# Side-chain substitutions in an antibody against a putative PUA domain protein

Target, a putative PUA RNA-binding domain-containing protein from saccharomyceta (possibly a single domain of it): MPLNFLGTSSNSGDPTQDWTNKLVGKTVSDSSHSETNFCKKDLPQQCRVIHPGMLVTKDFRPERLNVHVREDGIVSHVQHG

Starting antibody Fv: VH: QVQLKQSGPGLVQPGGSLSITCTVSGFSLSDVHIHWVRQSPGKGLEWLGVILLQDAKVYNTPFTSRLSINKDNSKSQVFFKMNSLQSNDTAIYYCARDLNLEFGMFAYWGQGTLVTVSA VL: DIQMTQSPVILSVSPGERVSFSCRASQSVRKSVHWYQQRTNGSPRLLIKYATRLLSGIPSRFSGSGSGTDFTLSINSVESEDIADYYCQQSLRVPATFGAGTKLELK

Structure prediction before any mutation:
Amino acid sequence: MPLNFLGTSSNSGDPTQDWTNKLVGKTVSDSSHSETNFCKKDLPQQCRVIHPGMLVTKDFRPERLNVHVREDGIVSHVQHG
Amino acid sequence: QVQLKQSGPGLVQPGGSLSITCTVSGFSLSDVHIHWVRQSPGKGLEWLGVILLQDAKVYNTPFTSRLSINKDNSKSQVFFKMNSLQSNDTAIYYCARDLNLEFGMFAYWGQGTLVTVSA
Amino acid sequence: DIQMTQSPVILSVSPGERVSFSCRASQSVRKSVHWYQQRTNGSPRLLIKYATRLLSGIPSRFSGSGSGTDFTLSINSVESEDIADYYCQQSLRVPATFGAGTKLELK
């Protein structure tokens, strides 16, 4: 869980919207940040990356970021839970 | 049966606002993404934005200052609102659903709403 | 933004002929190209996803190929019901972008 998010960016402090702005339309990999890639080391500690067809638990963890990735490797959406 | 039904056609004066309601059936709105795409003679098919799960939104950059997409899951309705319309905003506006939450694969479409901005 | 360029603007063919629609991306979109059919007064209909994968319920005479920047939609034996506009669209980068379309007409 990252600390010191000092104020709302353009998205009013909504964590799901903030991560949507950072991730959707990008790949997630070990490569450095770019317009097309998010460096996976900067994902929050409570996070899982979900690929198509991957079985995941249905438990609810309000702080966990679920990063849904398409077959082509691009983040389609994120949600907390 | 999956359906997306849009509110009827509109005539908007320059500088005015556009509101379209997309009412969905045959699925739960809380489980899908709803995109908006318009089709105009000048620019063809143009993606405008999306409302994702948990109400996250992504807007195409030219529209960020004047576009708002909201929804009410309990009413199965998505609300499209755009301000400051000009003549080049004349188009057919569509709501569309992703295939299996895969961003950008528009498998189901509304019937379209013709919006005319008077000169 | 990634530009999608379709050619030709109009294809005129006789029933039963094979036809191919060309789509070129301004930069690599890998296989993230999808094809739509739009009949007069209709909404777009998704035919093919990920360049080559036919959607359920779409006739097998439709096929797609390509990767990177060059993509092709083919109909191996055109039928009268195929009269429509055809669009390619990329989804690799936000915003999603469409080609200008190719009109299919029968002679």

The site combined helical target residues (T16, Q17, T20), strand residues (G25, R70, I74, S76, H77, Q79, H80) and loop residues (V24, T36, E71, D72). The heavy chain gathered around target H77 and reached the helical region, while the light chain faced the charged stretch from R70 to D72.

All structures and binding effects described here were computed, and none was measured in a laboratory. Each variant was compared with the template, meaning the best design up to that point. Numbering is sequential along each chain and follows no antibody scheme.

## The light chain and the charged stretch

The first variant combined heavy-chain L101W with light-chain Y50R. What the pair did, basically, was reduce predicted binding sharply. Heavy-chain L101, in CDR-H3, had rested against target H77, while light-chain Y50, in CDR-L2, had grazed target R70, E71 and D72. The variant could not be placed reliably, so neither the bulk of tryptophan nor the new charge could be singled out.

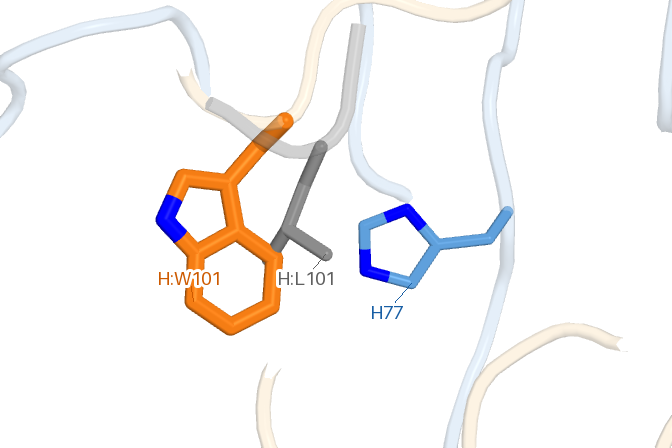
Heavy-chain L101W beside target H77, with the old side chain in gray, the new one in orange and the target in blue. Throughout, dashed lines are the polar contacts of just the one model drawn; some don't hold up in repeat predictions, and the text doesn't count them.

Light-chain Y50R was next paired with light-chain R93Y. The predicted binding verdict was much worse. The CDR-L3 arginine had lain against target T36, and no dependable complex emerged after the change. Arginine at light-chain 50 might have seemed suited to target E71 and D72, but target R70 was also close. Its presence in both variants made it a suspect, although it was never tested alone.

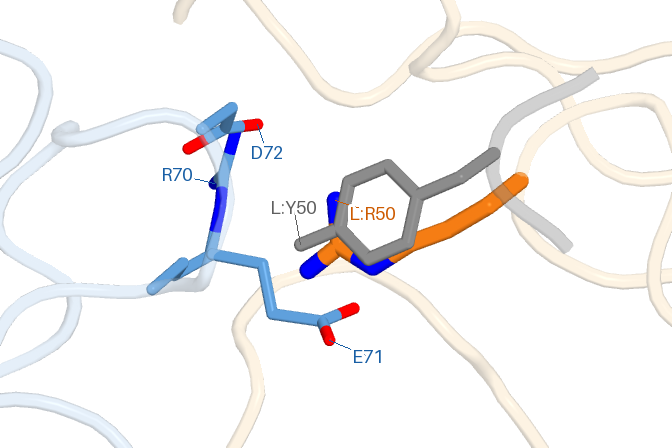
Light-chain Y50R near target R70, E71 and D72.

With light-chain R30N and Y50L, recognition of the target was predicted to deteriorate. Light-chain R30, in CDR-L1, had hydrogen-bonded to the backbone of target D72, whereas the shorter asparagine made no lasting contact. The leucine only brushed target E71. Lost reach at both positions was a plausible explanation, and the starting design remained the template.

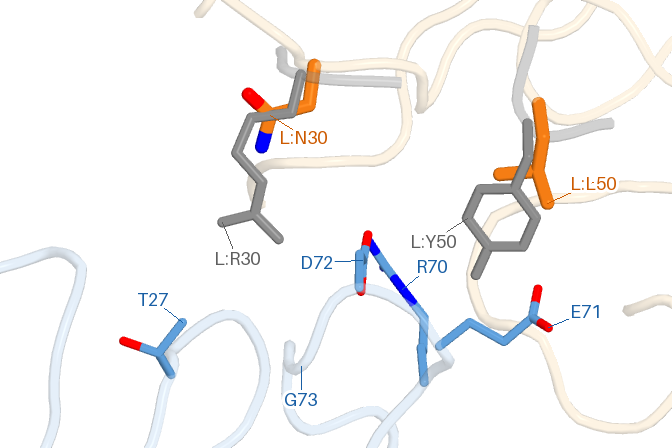
Light-chain R30N and Y50L near target R70, E71, D72 and G73.

## CDR-H2 and the CDR3 loops

What heavy-chain Q54N and light-chain V94Y did together was lower predicted binding. The CDR-H2 glutamine had hydrogen-bonded to target T16 and the H80 backbone while lying against Q79. Asparagine, one methylene shorter, bonded to the target V78 backbone instead. The CDR-L3 tyrosine covered target V24 and G25 better than valine had, but apparently this did not compensate.

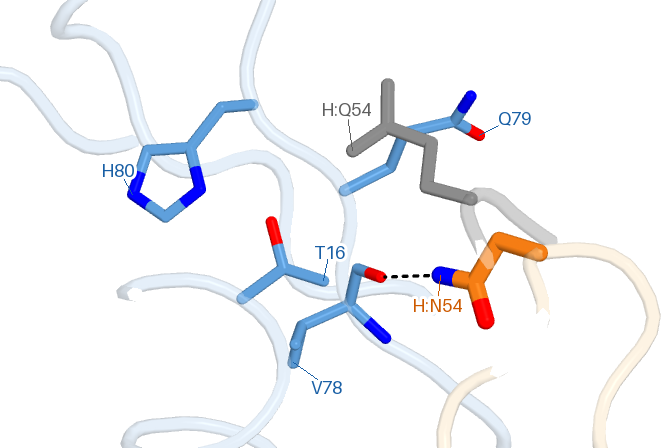
Heavy-chain Q54N among target T16, V78, Q79 and H80.

For heavy-chain F103D with light-chain S91E, the computed verdict was roughly steady. Heavy-chain F103 had contacted target S76 and bonded through its backbone to R70; aspartate merely skimmed R70. The CDR-L3 glutamate kept serine's backbone bond to target R70 and added packing and a salt bridge, though it approached the like-charged D72. Light-chain L92 also gained a backbone bond to R70. Gains and losses may have cancelled, and the template was unchanged.

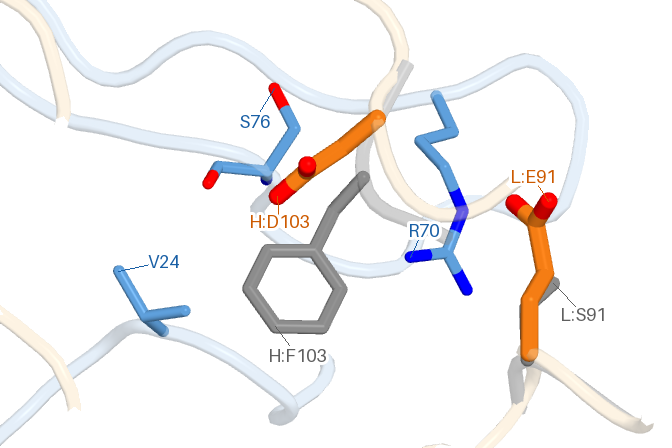
Light-chain S91E and heavy-chain F103D with target V24, R70 and S76.

When heavy-chain L53I and L101H were introduced, modelled recognition deteriorated severely. Both leucines had pressed against target H77, and the variant had no trustworthy placement. Isoleucine branches closer to the backbone and histidine is more polar, so either could have disturbed the nonpolar surroundings of the target's ring.

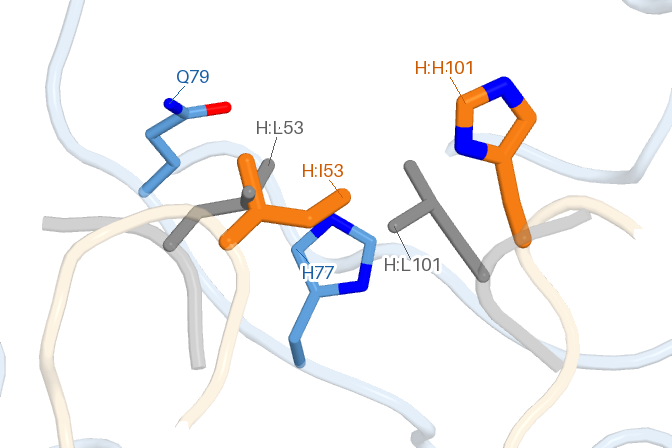
Heavy-chain L53I and L101H near target H77 and Q79.

The effect of light-chain S32D with S91P was a steep fall in predicted binding, with no reliable complex. Light-chain S32, in CDR-L1, had hydrogen-bonded to target D72, where an aspartate would be expected to meet repulsion. Proline restricts backbone geometry and might have disrupted the bond from light-chain 91 to target R70. The starting design was retained.

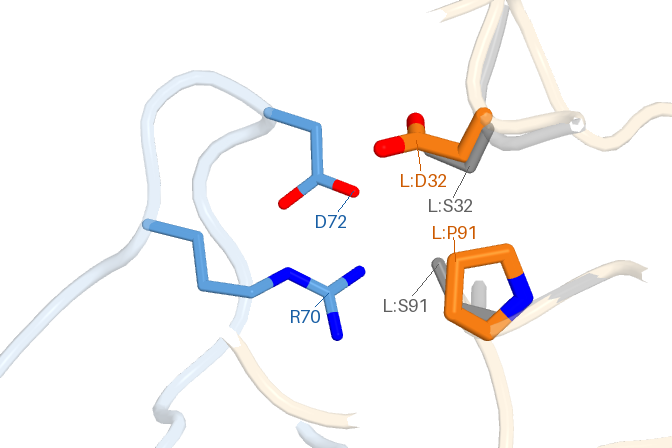
Light-chain S32D and S91P near target R70 and D72, with the variant laid onto the template's pose.

## The V24–G25 patch and neighboring strands

The predicted verdict on heavy-chain F103Y with light-chain V94L was improved binding. Tyrosine gave up the backbone bond to target R70 but spread across V24, G25, I74 and S76. Leucine settled onto target V24 and G25, which valine had scarcely reached. Fuller burial of this largely nonpolar patch probably helped, although the credit could not be divided. Both substitutions entered the template.

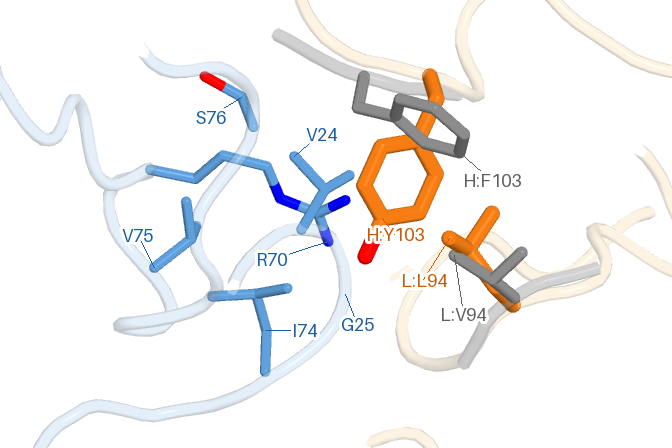
Heavy-chain F103Y and light-chain V94L with target V24, G25, R70, I74 and S76.

Once heavy-chain L101F and light-chain L92T were added, recognition was expected to decline. Phenylalanine preserved the contact with target H77 and gained a backbone bond to S76. In CDR-L3, however, leucine had packed against target I74, and the smaller, more polar threonine hardly met it. Uncovering that hydrophobic side chain seemed the likelier cost.

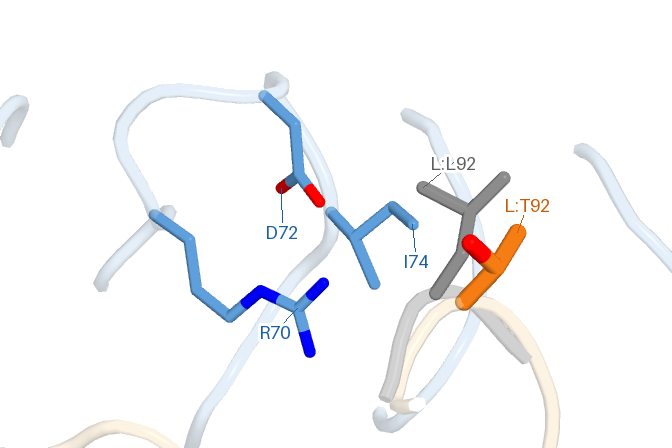
Light-chain L92T near target R70, D72 and I74.

What heavy-chain L52T and L53W did was cut predicted binding heavily. In this template, heavy-chain L52 lay at the fringe of target T20, V24, S76 and H77, while its CDR-H2 neighbor L53 leaned on H77 and Q79. Tryptophan may have crowded the strand, or threonine unsettled the loop, but the modelled complex was too uncertain to tell.

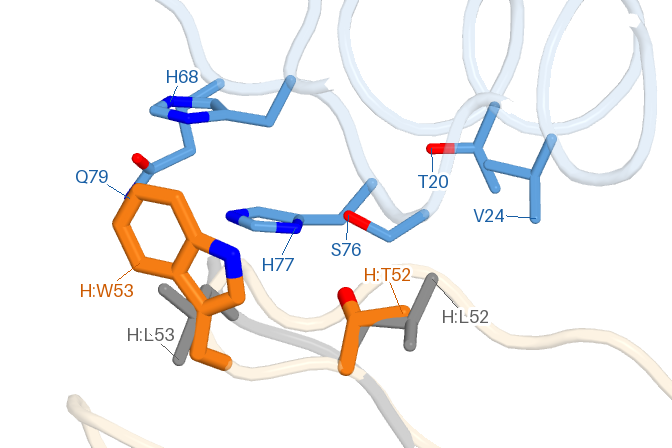
Heavy-chain L52T and L53W near target T20, V24, H77 and Q79, with the variant superimposed on the template's pose.

For heavy-chain Y103D with light-chain L94F, the computed verdict was far worse. Phenylalanine still covered target V24 and G25. Aspartate touched target S76 and bonded to R70 through its backbone, but lost tyrosine's contacts with V24, G25 and I74. Heavy-chain E102 also left target R70 and sat near the like-charged E71. Lost packing and repulsion probably contributed; unlike the earlier aspartate variant, this one had no new salt bridge to offset its losses.

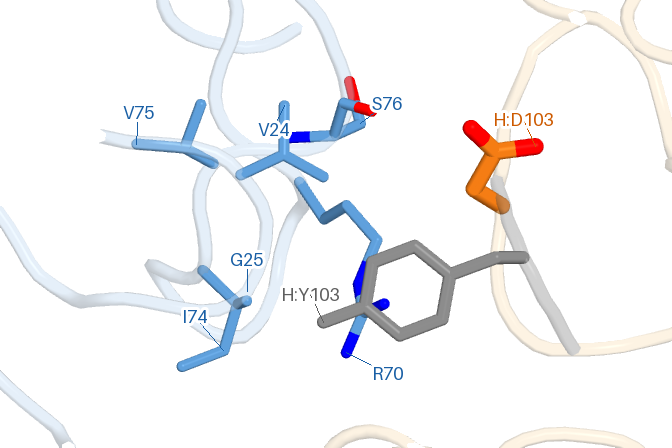
Heavy-chain Y103D with target V24, G25, R70, I74 and S76.

## Around R70 and I74

With heavy-chain G104M and light-chain S91D, recognition was predicted to improve. Aspartate kept the backbone bond to target R70 and added a salt bridge, without the close approach to D72 seen with the longer glutamate. Neither residue at heavy-chain 104 made a steady target contact, so any effect of methionine was presumably indirect.

The surroundings adjusted as well. Heavy-chain Y103 gained target R70 and lost G25, heavy-chain E102 moved from target R70 to P52, and heavy-chain L101 loosened from target H77. Light-chain S32 gained a hydrogen bond to target R70. Charge pairing was the most direct explanation, though it was not isolated, and both substitutions were carried forward.

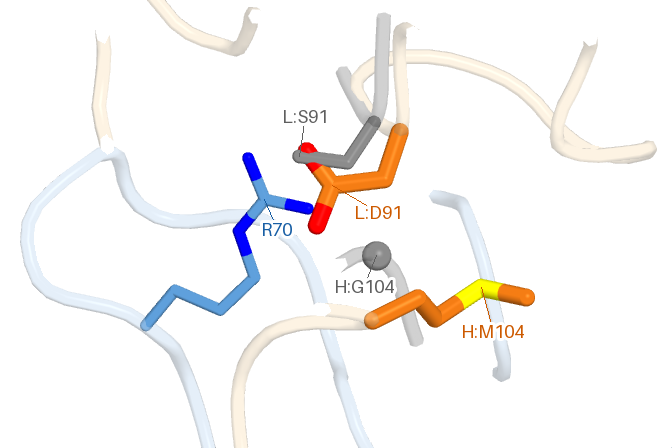
Light-chain S91D and heavy-chain G104M with target R70.

Together, heavy-chain L52K and L101F greatly weakened predicted binding and left no credible placement. Both leucines had been only lightly engaged, near target S76 and H77. Phenylalanine at heavy-chain 101 had given a defined complex before, which cast some suspicion on lysine, whose charge could be costly to bury near target V24.

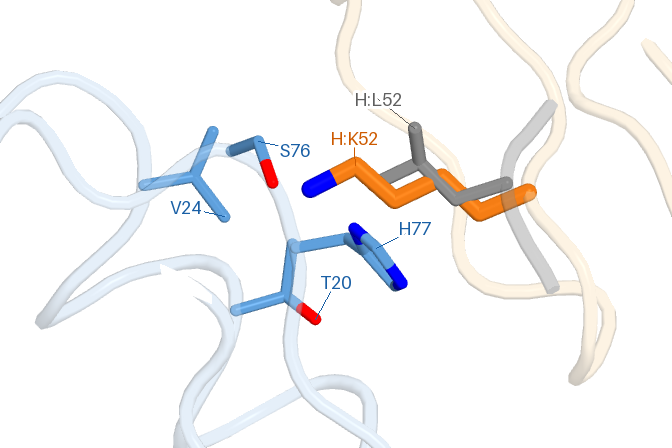
Heavy-chain L52K near target T20, V24, S76 and H77, with the variant laid onto the template's pose.

The predicted verdict on light-chain L92F with A96S was better binding, and this variant became the template. Phenylalanine packed against target I74 as leucine had, while neither alanine nor serine held a target contact. Light-chain S32 lost its hydrogen bond to target D72. The contacts did not explain the gain, although a broader nonpolar face over I74 would fit the earlier threonine result.

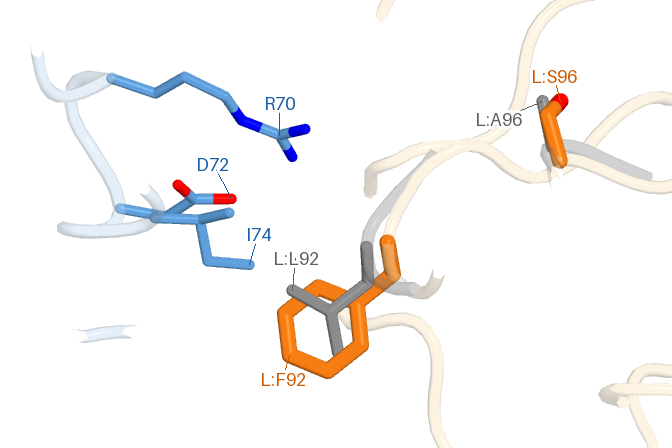
Light-chain L92F and A96S near target R70, D72 and I74.

When heavy-chain Y103L and light-chain L94V were made, modelled recognition deteriorated markedly. Leucine met target S76 instead of R70, and valine withdrew from target V24 to a faint contact with G25. Heavy-chain L101 engaged target S76 and H77, and light-chain S32 recovered its bond to target D72, but these gains evidently did not make up for shrinking both side chains.

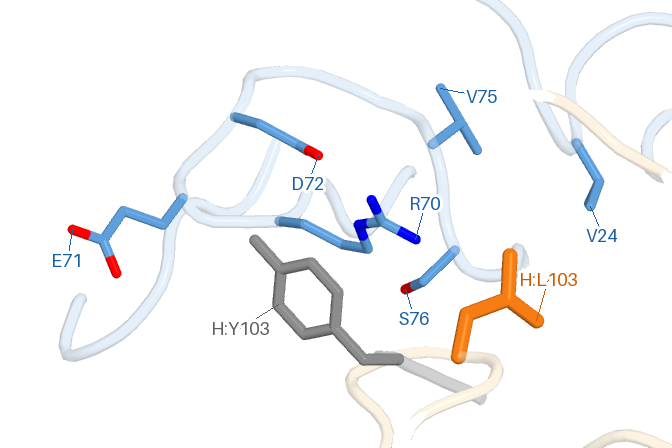
Heavy-chain Y103L with target V24, R70 and S76.

What heavy-chain Y103F and light-chain L94Y did was reduce predicted binding drastically. Phenylalanine lay against target V24 and S76, with a backbone bond to R70. The light-chain tyrosine left target V24 and G25 for M1, and the binding orientation shifted. Added contacts with target H77, D72 and E71 did not rescue it. Either the missing hydroxyl at heavy-chain 103 or the extra bulk at light-chain 94 could have been responsible.

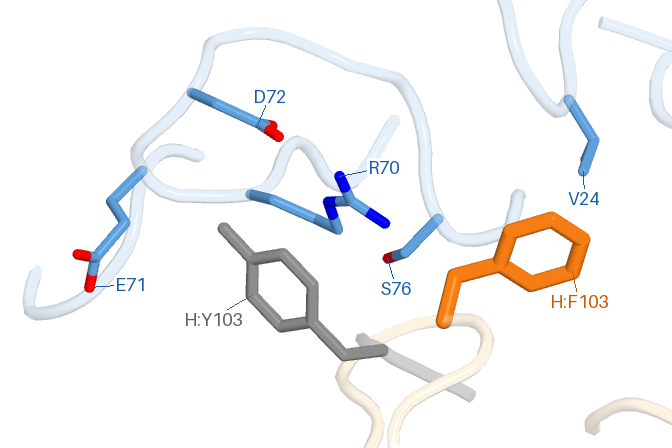
Heavy-chain Y103F with target V24, R70 and S76.

## What the target wanted from a binder

The best design carried heavy-chain F103Y and G104M with light-chain S91D, L92F, V94L and A96S. It was predicted to bind far better than the start, and its interface was modelled with confidence.

Final design: VH: QVQLKQSGPGLVQPGGSLSITCTVSGFSLSDVHIHWVRQSPGKGLEWLGVILLQDAKVYNTPFTSRLSINKDNSKSQVFFKMNSLQSNDTAIYYCARDLNLEYMMFAYWGQGTLVTVSA VL: DIQMTQSPVILSVSPGERVSFSCRASQSVRKSVHWYQQRTNGSPRLLIKYATRLLSGIPSRFSGSGSGTDFTLSINSVESEDIADYYCQQDFRLPSTFGAGTKLELK

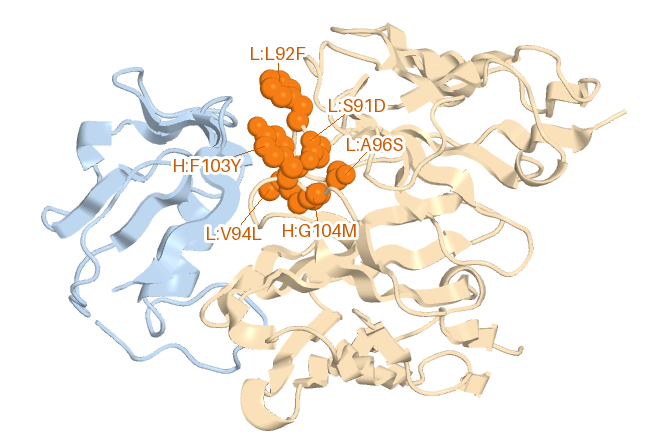
The whole final complex, with the target in pale blue, the binder in pale orange and side chains that differ from the start as orange spheres.

Because substitutions came in pairs, preferences at single positions remained inferences. The predictions favored surrounding target R70 with a short acidic side chain at light-chain 91 and a tyrosine at heavy-chain 103. They also favored nonpolar cover beside it: phenylalanine at light-chain 92 over target I74, and leucine at light-chain 94 over target V24 and G25.

Elsewhere they favored keeping heavy-chain H33 and L53 against target H77, and the long polar heavy-chain Q54 reaching target Q79 and H80. Heavy-chain A56, K57 and V58 held target T20, Q17 and V24, respectively, and light-chain R93 rested on target T36.

The predictions disfavored variants that replaced the leucines at heavy-chain 52, 53 or 101, even where their contacts were light. They also argued against arginine at light-chain 50, an acid at light-chain 32 facing target D72, proline at light-chain 91, and shorter side chains at heavy-chain 54 or light-chain 30 and 92. At light-chain 94, no variant with an aromatic ring improved on its template, leaving the medium-sized leucine as the favored choice.